The starting design was a 118-residue nanobody that lay against a largely helical face of the phosphocarrier protein HPr from Oscillospiraceae, using its framework as well as all three CDRs.

Target sequence: MFTAQITVPNETGLHARPASALVRLCKQYQSSIHIRHGELDIDAKSIVRLLACGLSQHARIELVVEGEDEAEAGSAVAEFIRSLTD

Starting nanobody sequence: QVQLQESGGGLVQPGGSLRLSCIASGRTFGILLQGWFRQVPGKERTFVSGIDIEDGRPYYVNSVKGRFTISRDRAKNTVYLQMNSLKPEDTAVYYCAAVLGEDFDFYWGQGTQVTVSS

Here is the predicted structure of the unmutated complex.
């Protein structure tokens, strides 16, 4: 299981275009990919759930990736989120 | 290609109500989400509310829960946003949006101004 603690760096977080790009990235991997924030547990392969989650600047999230390609998926997704800009 | 047409914006006092409409036409096959984003000058568009087209479930950003209600008329491919208890911070251009499942592309209407002035 891959886990990482990430602070969302940009003001608007996973707004329209970054949410689409993240879903496309996550769907390249077999692993289960979830973002946890407080009591929320969000399937990162769901565009609807990503848009609705309301993640914004300074949100502290836990990335949880589990599967055969979890190391590659986890590393790629963590880098994507840490590199977000508005 | 899908086409989106919004209506219903305007000027309203704090505490007031507005109802936005968004008609989807043209190539509507494969829409995953139809809903609303809003944008203030100098900022990116942010999600307000949407309906998952496959299961009909509504979603809201926390700042509008309990005040806004999204609904869908399946026969007309129309989504409505009932906006109650409006606040000055709700002032924005509201865009109807659709997300297609083929490549998760966004399609946008031209926007409608909502102004809540004290």

Numbering is sequential along each chain and follows no antibody scheme. All structures and changes in binding described here were predicted, and none was measured.

The binder's framework residues Phe37, Phe47 and Trp108, with Phe106 of CDR3, covered a nonpolar patch formed by target Ala16, Leu51 and Ala52. Leu33 of CDR1 and Asp52 and Tyr59 of CDR2 gathered around target Val48. In CDR3, Val99 met target Ile47, while Asp103 and Phe104 engaged the target helix bearing Ser20 and Arg24. Framework Lys43 formed a salt bridge with target Glu11. This design served as the first baseline.

Versus the baseline, Tyr59Trp was predicted to bind far worse. Tyr59 had rested against target Val48, Arg49 and Ala52, and the variant could not be placed reliably on the target. The larger indole may not have fitted the space occupied by the phenol ring.

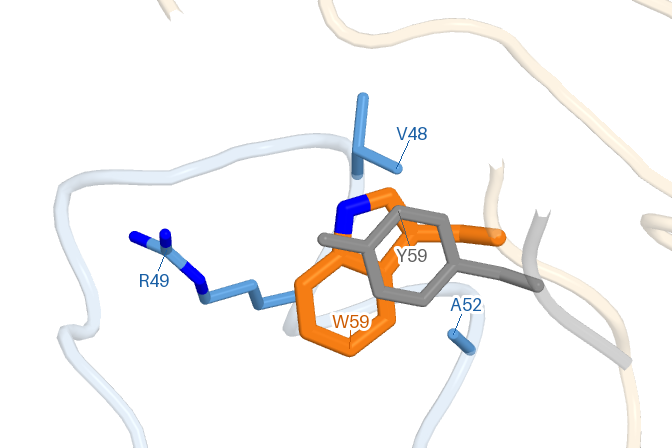
Tyr59Trp beside target Val48, Arg49 and Ala52, with the old side chain in gray, the new one in orange and target residues in blue. Each close-up shows one of several predicted models, with close polar atoms joined by dashes; some don't hold up in repeat predictions, and the text doesn't count them.

According to the model, combining Tyr59Phe, Phe104Met and Phe106Lys likely diminished binding greatly. No dependable binding mode emerged. The changes removed a hydroxyl from CDR2 and both phenyl rings from CDR3, and introduced a charge where target Ala16 and Leu51 had been covered. That charge was a plausible liability, although its effect was not isolated.

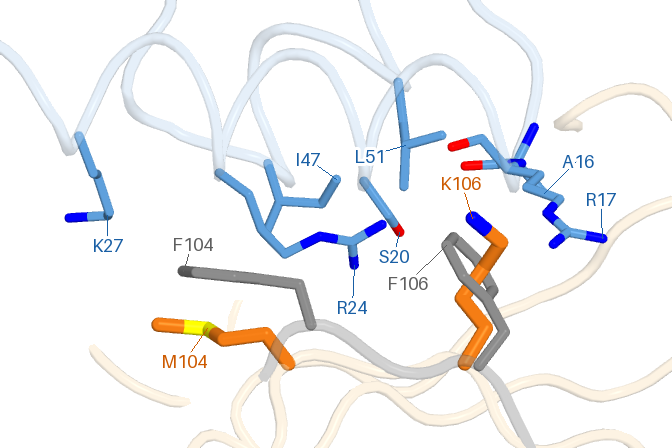
Phe104Met and Phe106Lys laid onto the baseline pose, near target Ala16, Ser20, Lys27, Ile47 and Leu51.

The model suggested that Arg57Ile left affinity about where it was. Neither side chain at this CDR2 position made a persistent contact with the target, so the added hydrophobic surface apparently had nothing to cover. Arg57 was kept.

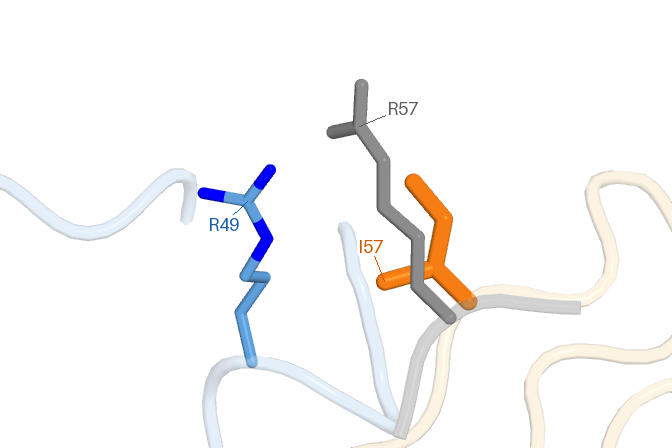
Arg57Ile shown with target Arg49.

With Asp52Arg, Tyr59Met and Asp103Glu, predicted affinity fell below the baseline. Arg52 still touched target Val48, and Glu103 preserved the backbone hydrogen bond to target Arg24. Met59 reached target Val48 and Ala52 but no longer Arg49. Elsewhere, binder Val99 lost target Ile47, while binder Glu44 gained a contact with target Asp86. Thinner packing around the target's Ile47 to Arg49 stretch may have accounted for the decline.

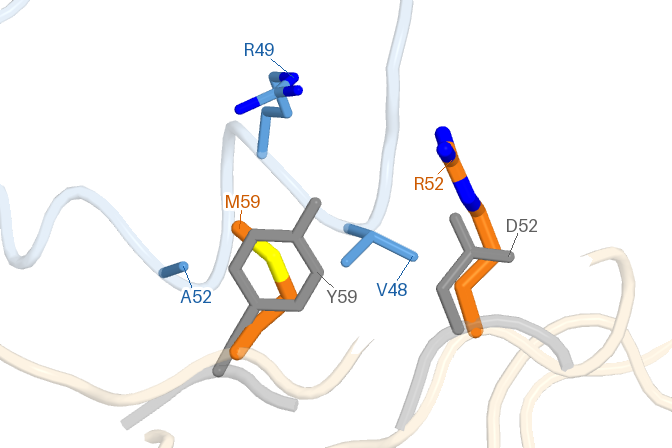
Tyr59Met and Asp52Arg beside target Val48, Arg49 and Ala52.

Phe106Ser was flagged for a possible large loss of affinity. The phenyl ring had covered target Ala16 and Leu51, and without it the model found no convincing arrangement of the complex. A small polar serine would be poorly suited to shielding those nonpolar side chains from water.

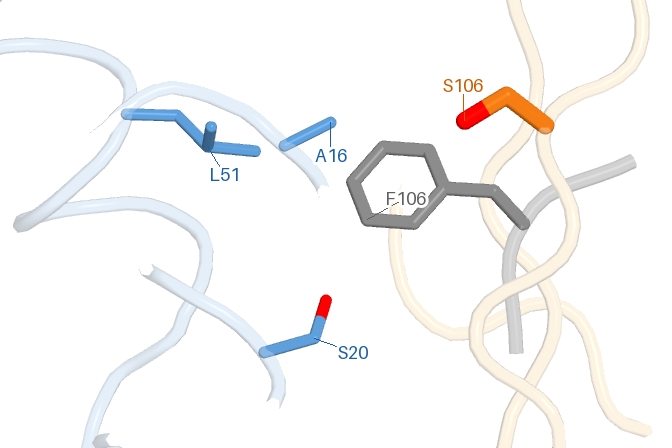
Phe106Ser with target Ala16, Ser20 and Leu51.

Swapping in Arg57Gln was expected to give an about equally good binder. Glutamine, like arginine and isoleucine, formed no lasting contact with the target. The position thus appeared to tolerate charged, nonpolar and neutral polar residues alike, and the baseline was unchanged.

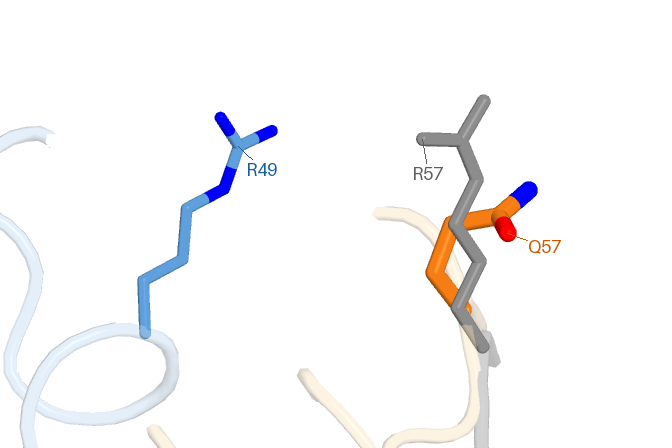
Arg57Gln shown with target Arg49.

Relative to the baseline, the variant carrying Tyr59Val, Val99Lys and Asp103Tyr was predicted to bind much more weakly. Its position on the target was uncertain. Shortening residue 59 could have withdrawn packing from target Val48, Arg49 and Ala52, and Lys99 brought a charge to a site that had faced target Ile47, but the contributions could not be separated.

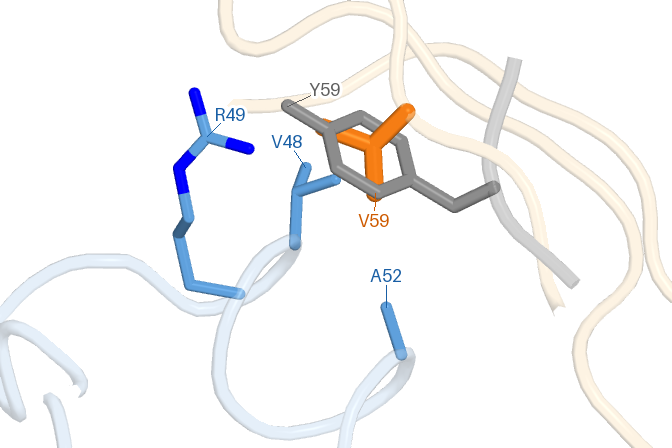
Tyr59Val beside target Val48, Arg49 and Ala52.

By the model's account, Leu33Phe, Val99Pro and Asp105Val together likely reduced binding sharply. The original residues had contacted target Val48, Ile47 and, marginally, Arg24, respectively, and no reliable complex was obtained for their replacements. Crowding by the phenyl ring and distortion of CDR3 by proline were both possible causes.

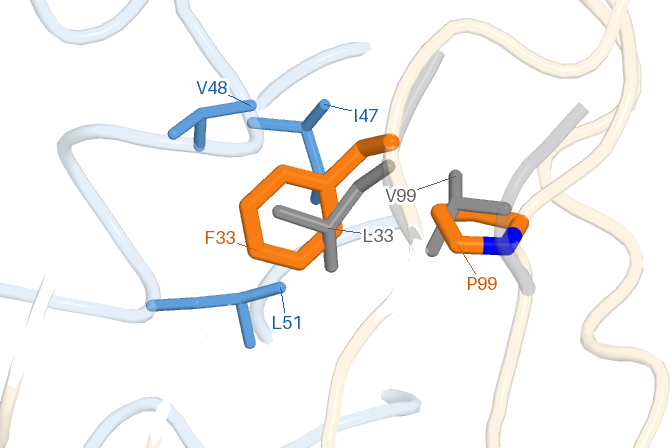
Leu33Phe and Val99Pro laid onto the baseline pose, near target Ile47, Val48 and Leu51.

The model suggested that Leu33Phe, Asp52Tyr and Tyr59Ile left affinity far lower than before. All three positions had bordered target Val48, and the variant did not settle into a well-defined pose. Two new rings and a branched aliphatic residue may have spoiled the fit around that valine, despite being chemically compatible with it.

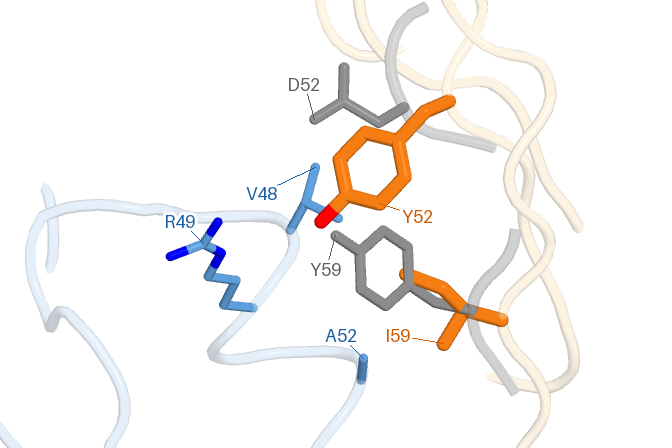
Tyr59Ile and Asp52Tyr beside target Val48, Arg49 and Ala52.

For Phe106Leu, computed affinity dropped far below the baseline. Leucine preserved the nonpolar character of the residue facing target Ala16 and Leu51, yet the complex again could not be modelled with confidence. Taken with the serine result, this implied that the site needed the size or flat shape of the ring as well as its hydrophobicity.

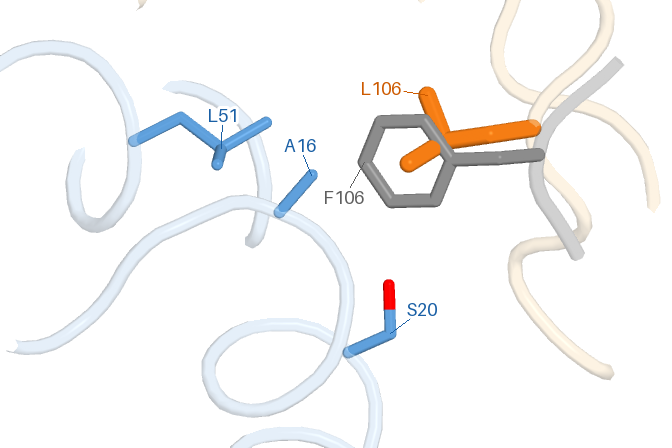
Phe106Leu with target Ala16, Ser20 and Leu51.

The combination of Tyr59Ser, Phe104Leu and Asp105Pro was flagged for a possible loss of affinity. Ser59 only grazed target Val48 and Ala52. Leu104 kept the backbone hydrogen bond to target Ser20 and still lay against Ser20 and Val23, but fell short of Lys27 and Ile47. Pro105 gave up a faint contact with target Arg24, and binder Val99 parted from target Ile47. The loss probably reflected reduced packing at several sites.

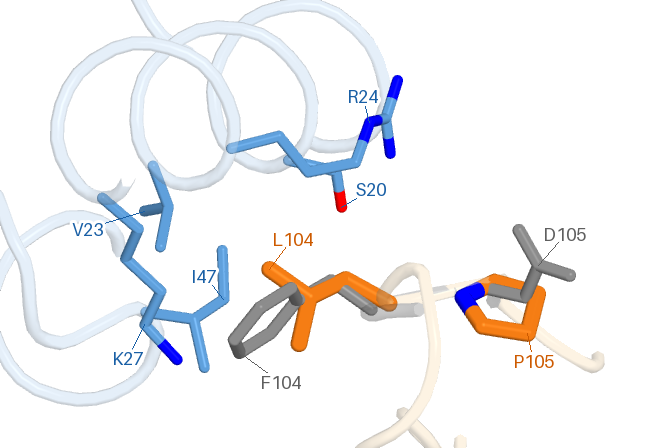
Phe104Leu and Asp105Pro with target Ser20, Val23, Arg24, Lys27 and Ile47.

Introducing Phe104Tyr was expected to leave binding about as strong as before. The ring stayed against target Val23, Lys27 and Ile47, traded packing on Ser20 for Arg24, and added a hydrogen bond to Lys27, while the backbone bond to Ser20 persisted. The new bond may have done little more than repay the cost of removing water from its partners. The change was not adopted in this round.

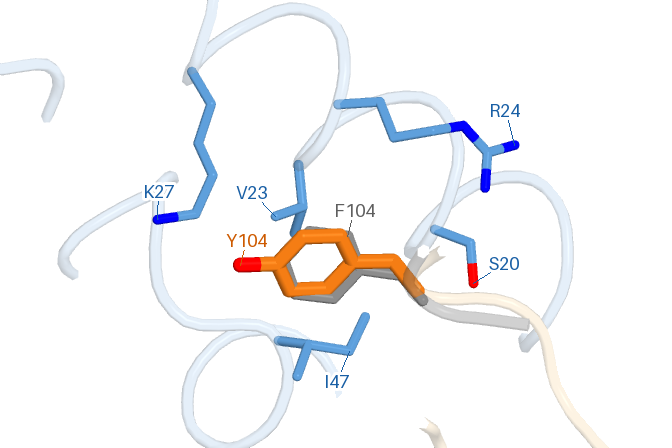
Phe104Tyr with target Ser20, Val23, Arg24, Lys27 and Ile47.

Compared with the baseline, Phe104Asn was predicted to bind worse. The backbone hydrogen bond to target Ser20 survived, but the packing against Ser20, Val23, Lys27 and Ile47 disappeared. A short amide apparently could not replace a ring that spanned nonpolar side chains and the aliphatic stem of a lysine.

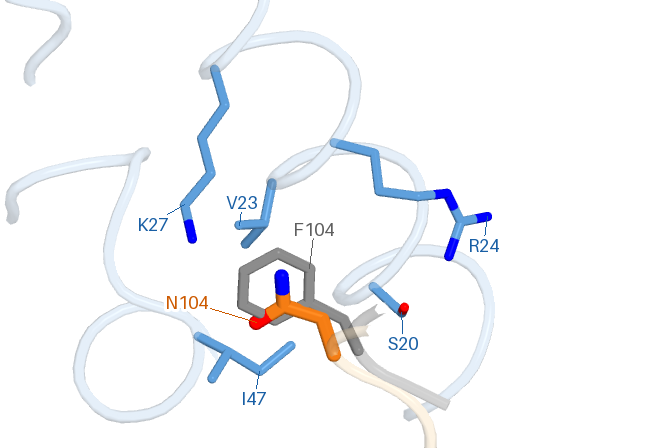
Phe104Asn with target Ser20, Val23, Arg24, Lys27 and Ile47.

According to the model, Leu33Met likely enhanced binding. Both residues lay against target Val48, so the contacts did not explain the gain. The flexible, unbranched methionine may have conformed more closely to the valine. This variant became the baseline.

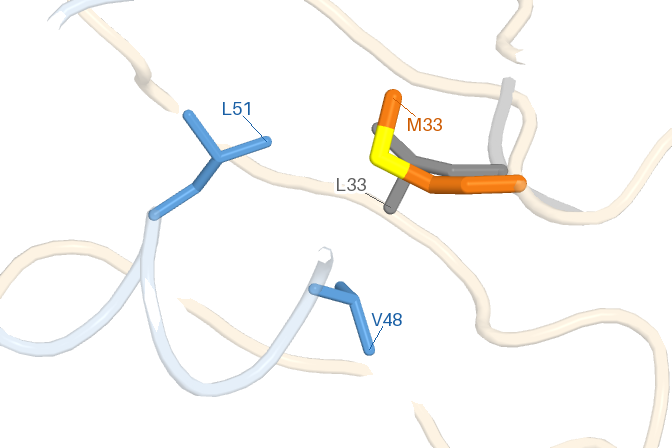
Leu33Met beside target Val48 and Leu51.

The model suggested that Asp103His left affinity essentially unchanged. His103 retained the backbone hydrogen bond to target Arg24 and added one to Ser20. A contribution made mainly through the backbone would explain why the side chain mattered little, and Asp103 was kept.

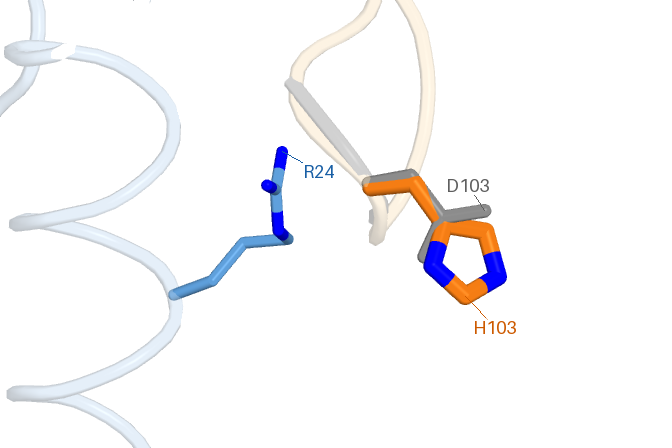
Asp103His shown with target Arg24.

With Leu32Val, Ile53Ala and Phe104Tyr, predicted affinity improved over the baseline. Val32 in CDR1 made a glancing new contact with target Ile47, while residue 53 in CDR2 still had no stable partner. Tyr104 hydrogen-bonded to target Lys27 and remained against Val23, Lys27 and Ile47, though it no longer packed against Ser20 or Arg24. In addition, binder Met33 reached target Leu51, and binder Asp105 formed a salt bridge with target Arg24. Because Phe104Tyr alone had been neutral in the starting design, the gain may have involved a resettling of the loops, and no single change could be credited. All three were carried forward with Met33.

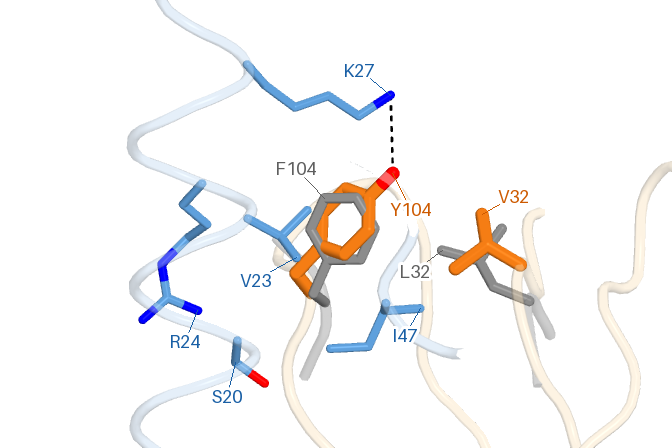
Phe104Tyr and Leu32Val with target Ser20, Val23, Arg24, Lys27 and Ile47.

Ile31Leu, Arg57Lys and Asp103Thr were together flagged as possibly neutral for affinity. Residue 31 made no consistent contact in either form, and Thr103 kept the backbone bond to target Arg24. Lys57 avoided the close approach of like charges between binder Arg57 and target Arg49, but the salt bridge from binder Asp105 to target Arg24 was lost. These effects may have cancelled, and the baseline stood.

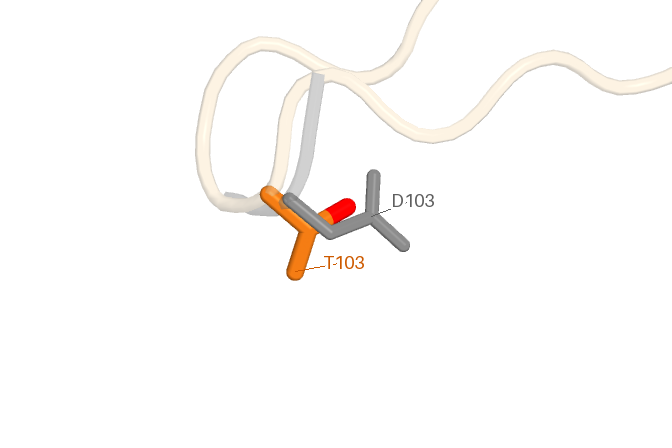
Asp103Thr, with no target residue near enough to be drawn.

Swapping in Gly50Leu, Tyr59Asp and Phe106Leu was expected to give a far weaker binder. No trustworthy pose was found. In the baseline, Gly50 of CDR2 had just brushed target Val48, Tyr59 had supplemented its packing with a hydrogen bond to target Arg49, and Phe106 had covered target Ala16, Ile47 and Leu51. Phe106Leu had been strongly unfavorable alone and could have sufficed here, so the other two changes could not be judged.

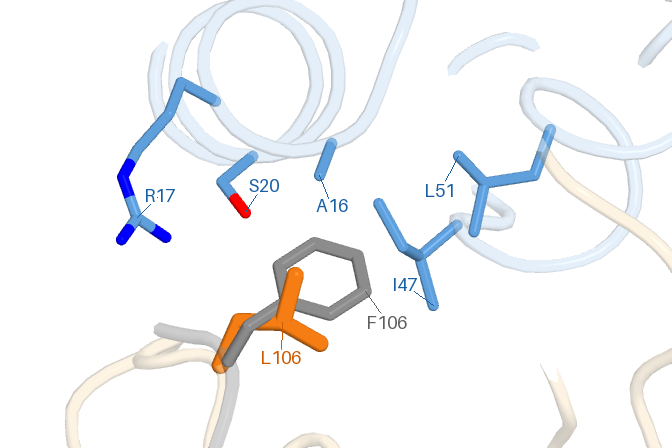
Phe106Leu laid onto the baseline pose, near target Ala16, Arg17, Ser20, Ile47 and Leu51.

The best design overall carried Leu32Val, Leu33Met, Ile53Ala and Phe104Tyr. It was predicted to bind better than the starting nanobody, and its interface was modelled with confidence.

Final nanobody sequence: QVQLQESGGGLVQPGGSLRLSCIASGRTFGIVMQGWFRQVPGKERTFVSGIDAEDGRPYYVNSVKGRFTISRDRAKNTVYLQMNSLKPEDTAVYYCAAVLGEDYDFYWGQGTQVTVSS

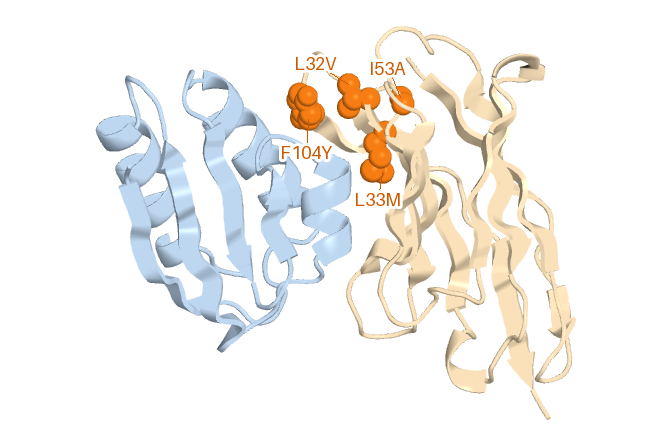
The whole final complex, with the target in pale blue, the binder in pale orange and the side chains that differ from the start as orange spheres.

The predictions favored a binder that closely covered target Ala16, Ile47, Val48, Leu51 and Ala52 with nonpolar side chains. Binder Phe37, Phe47, Val99 and Trp108 supplied part of that cover, with phenylalanine preferred at 106, tyrosine at 59 and methionine at 33. Position 104 called for phenylalanine or tyrosine, able to reach target Val23, Lys27 and Ile47, and the best design paired tyrosine there with smaller residues at 32 and 53. Polar contacts to target Ser20, Arg24, Lys27 and Arg49 accompanied this packing, although an added hydrogen bond did not by itself raise predicted affinity, and binder positions 57 and 103 tolerated varied side chains. The predictions argued against shrinking the aromatic residues at 104 and 106 or enlarging 59 to tryptophan. On the weaker evidence of combined changes, they also disfavored removing the ring at 59, adding bulk around target Val48 and placing charges against the nonpolar patch.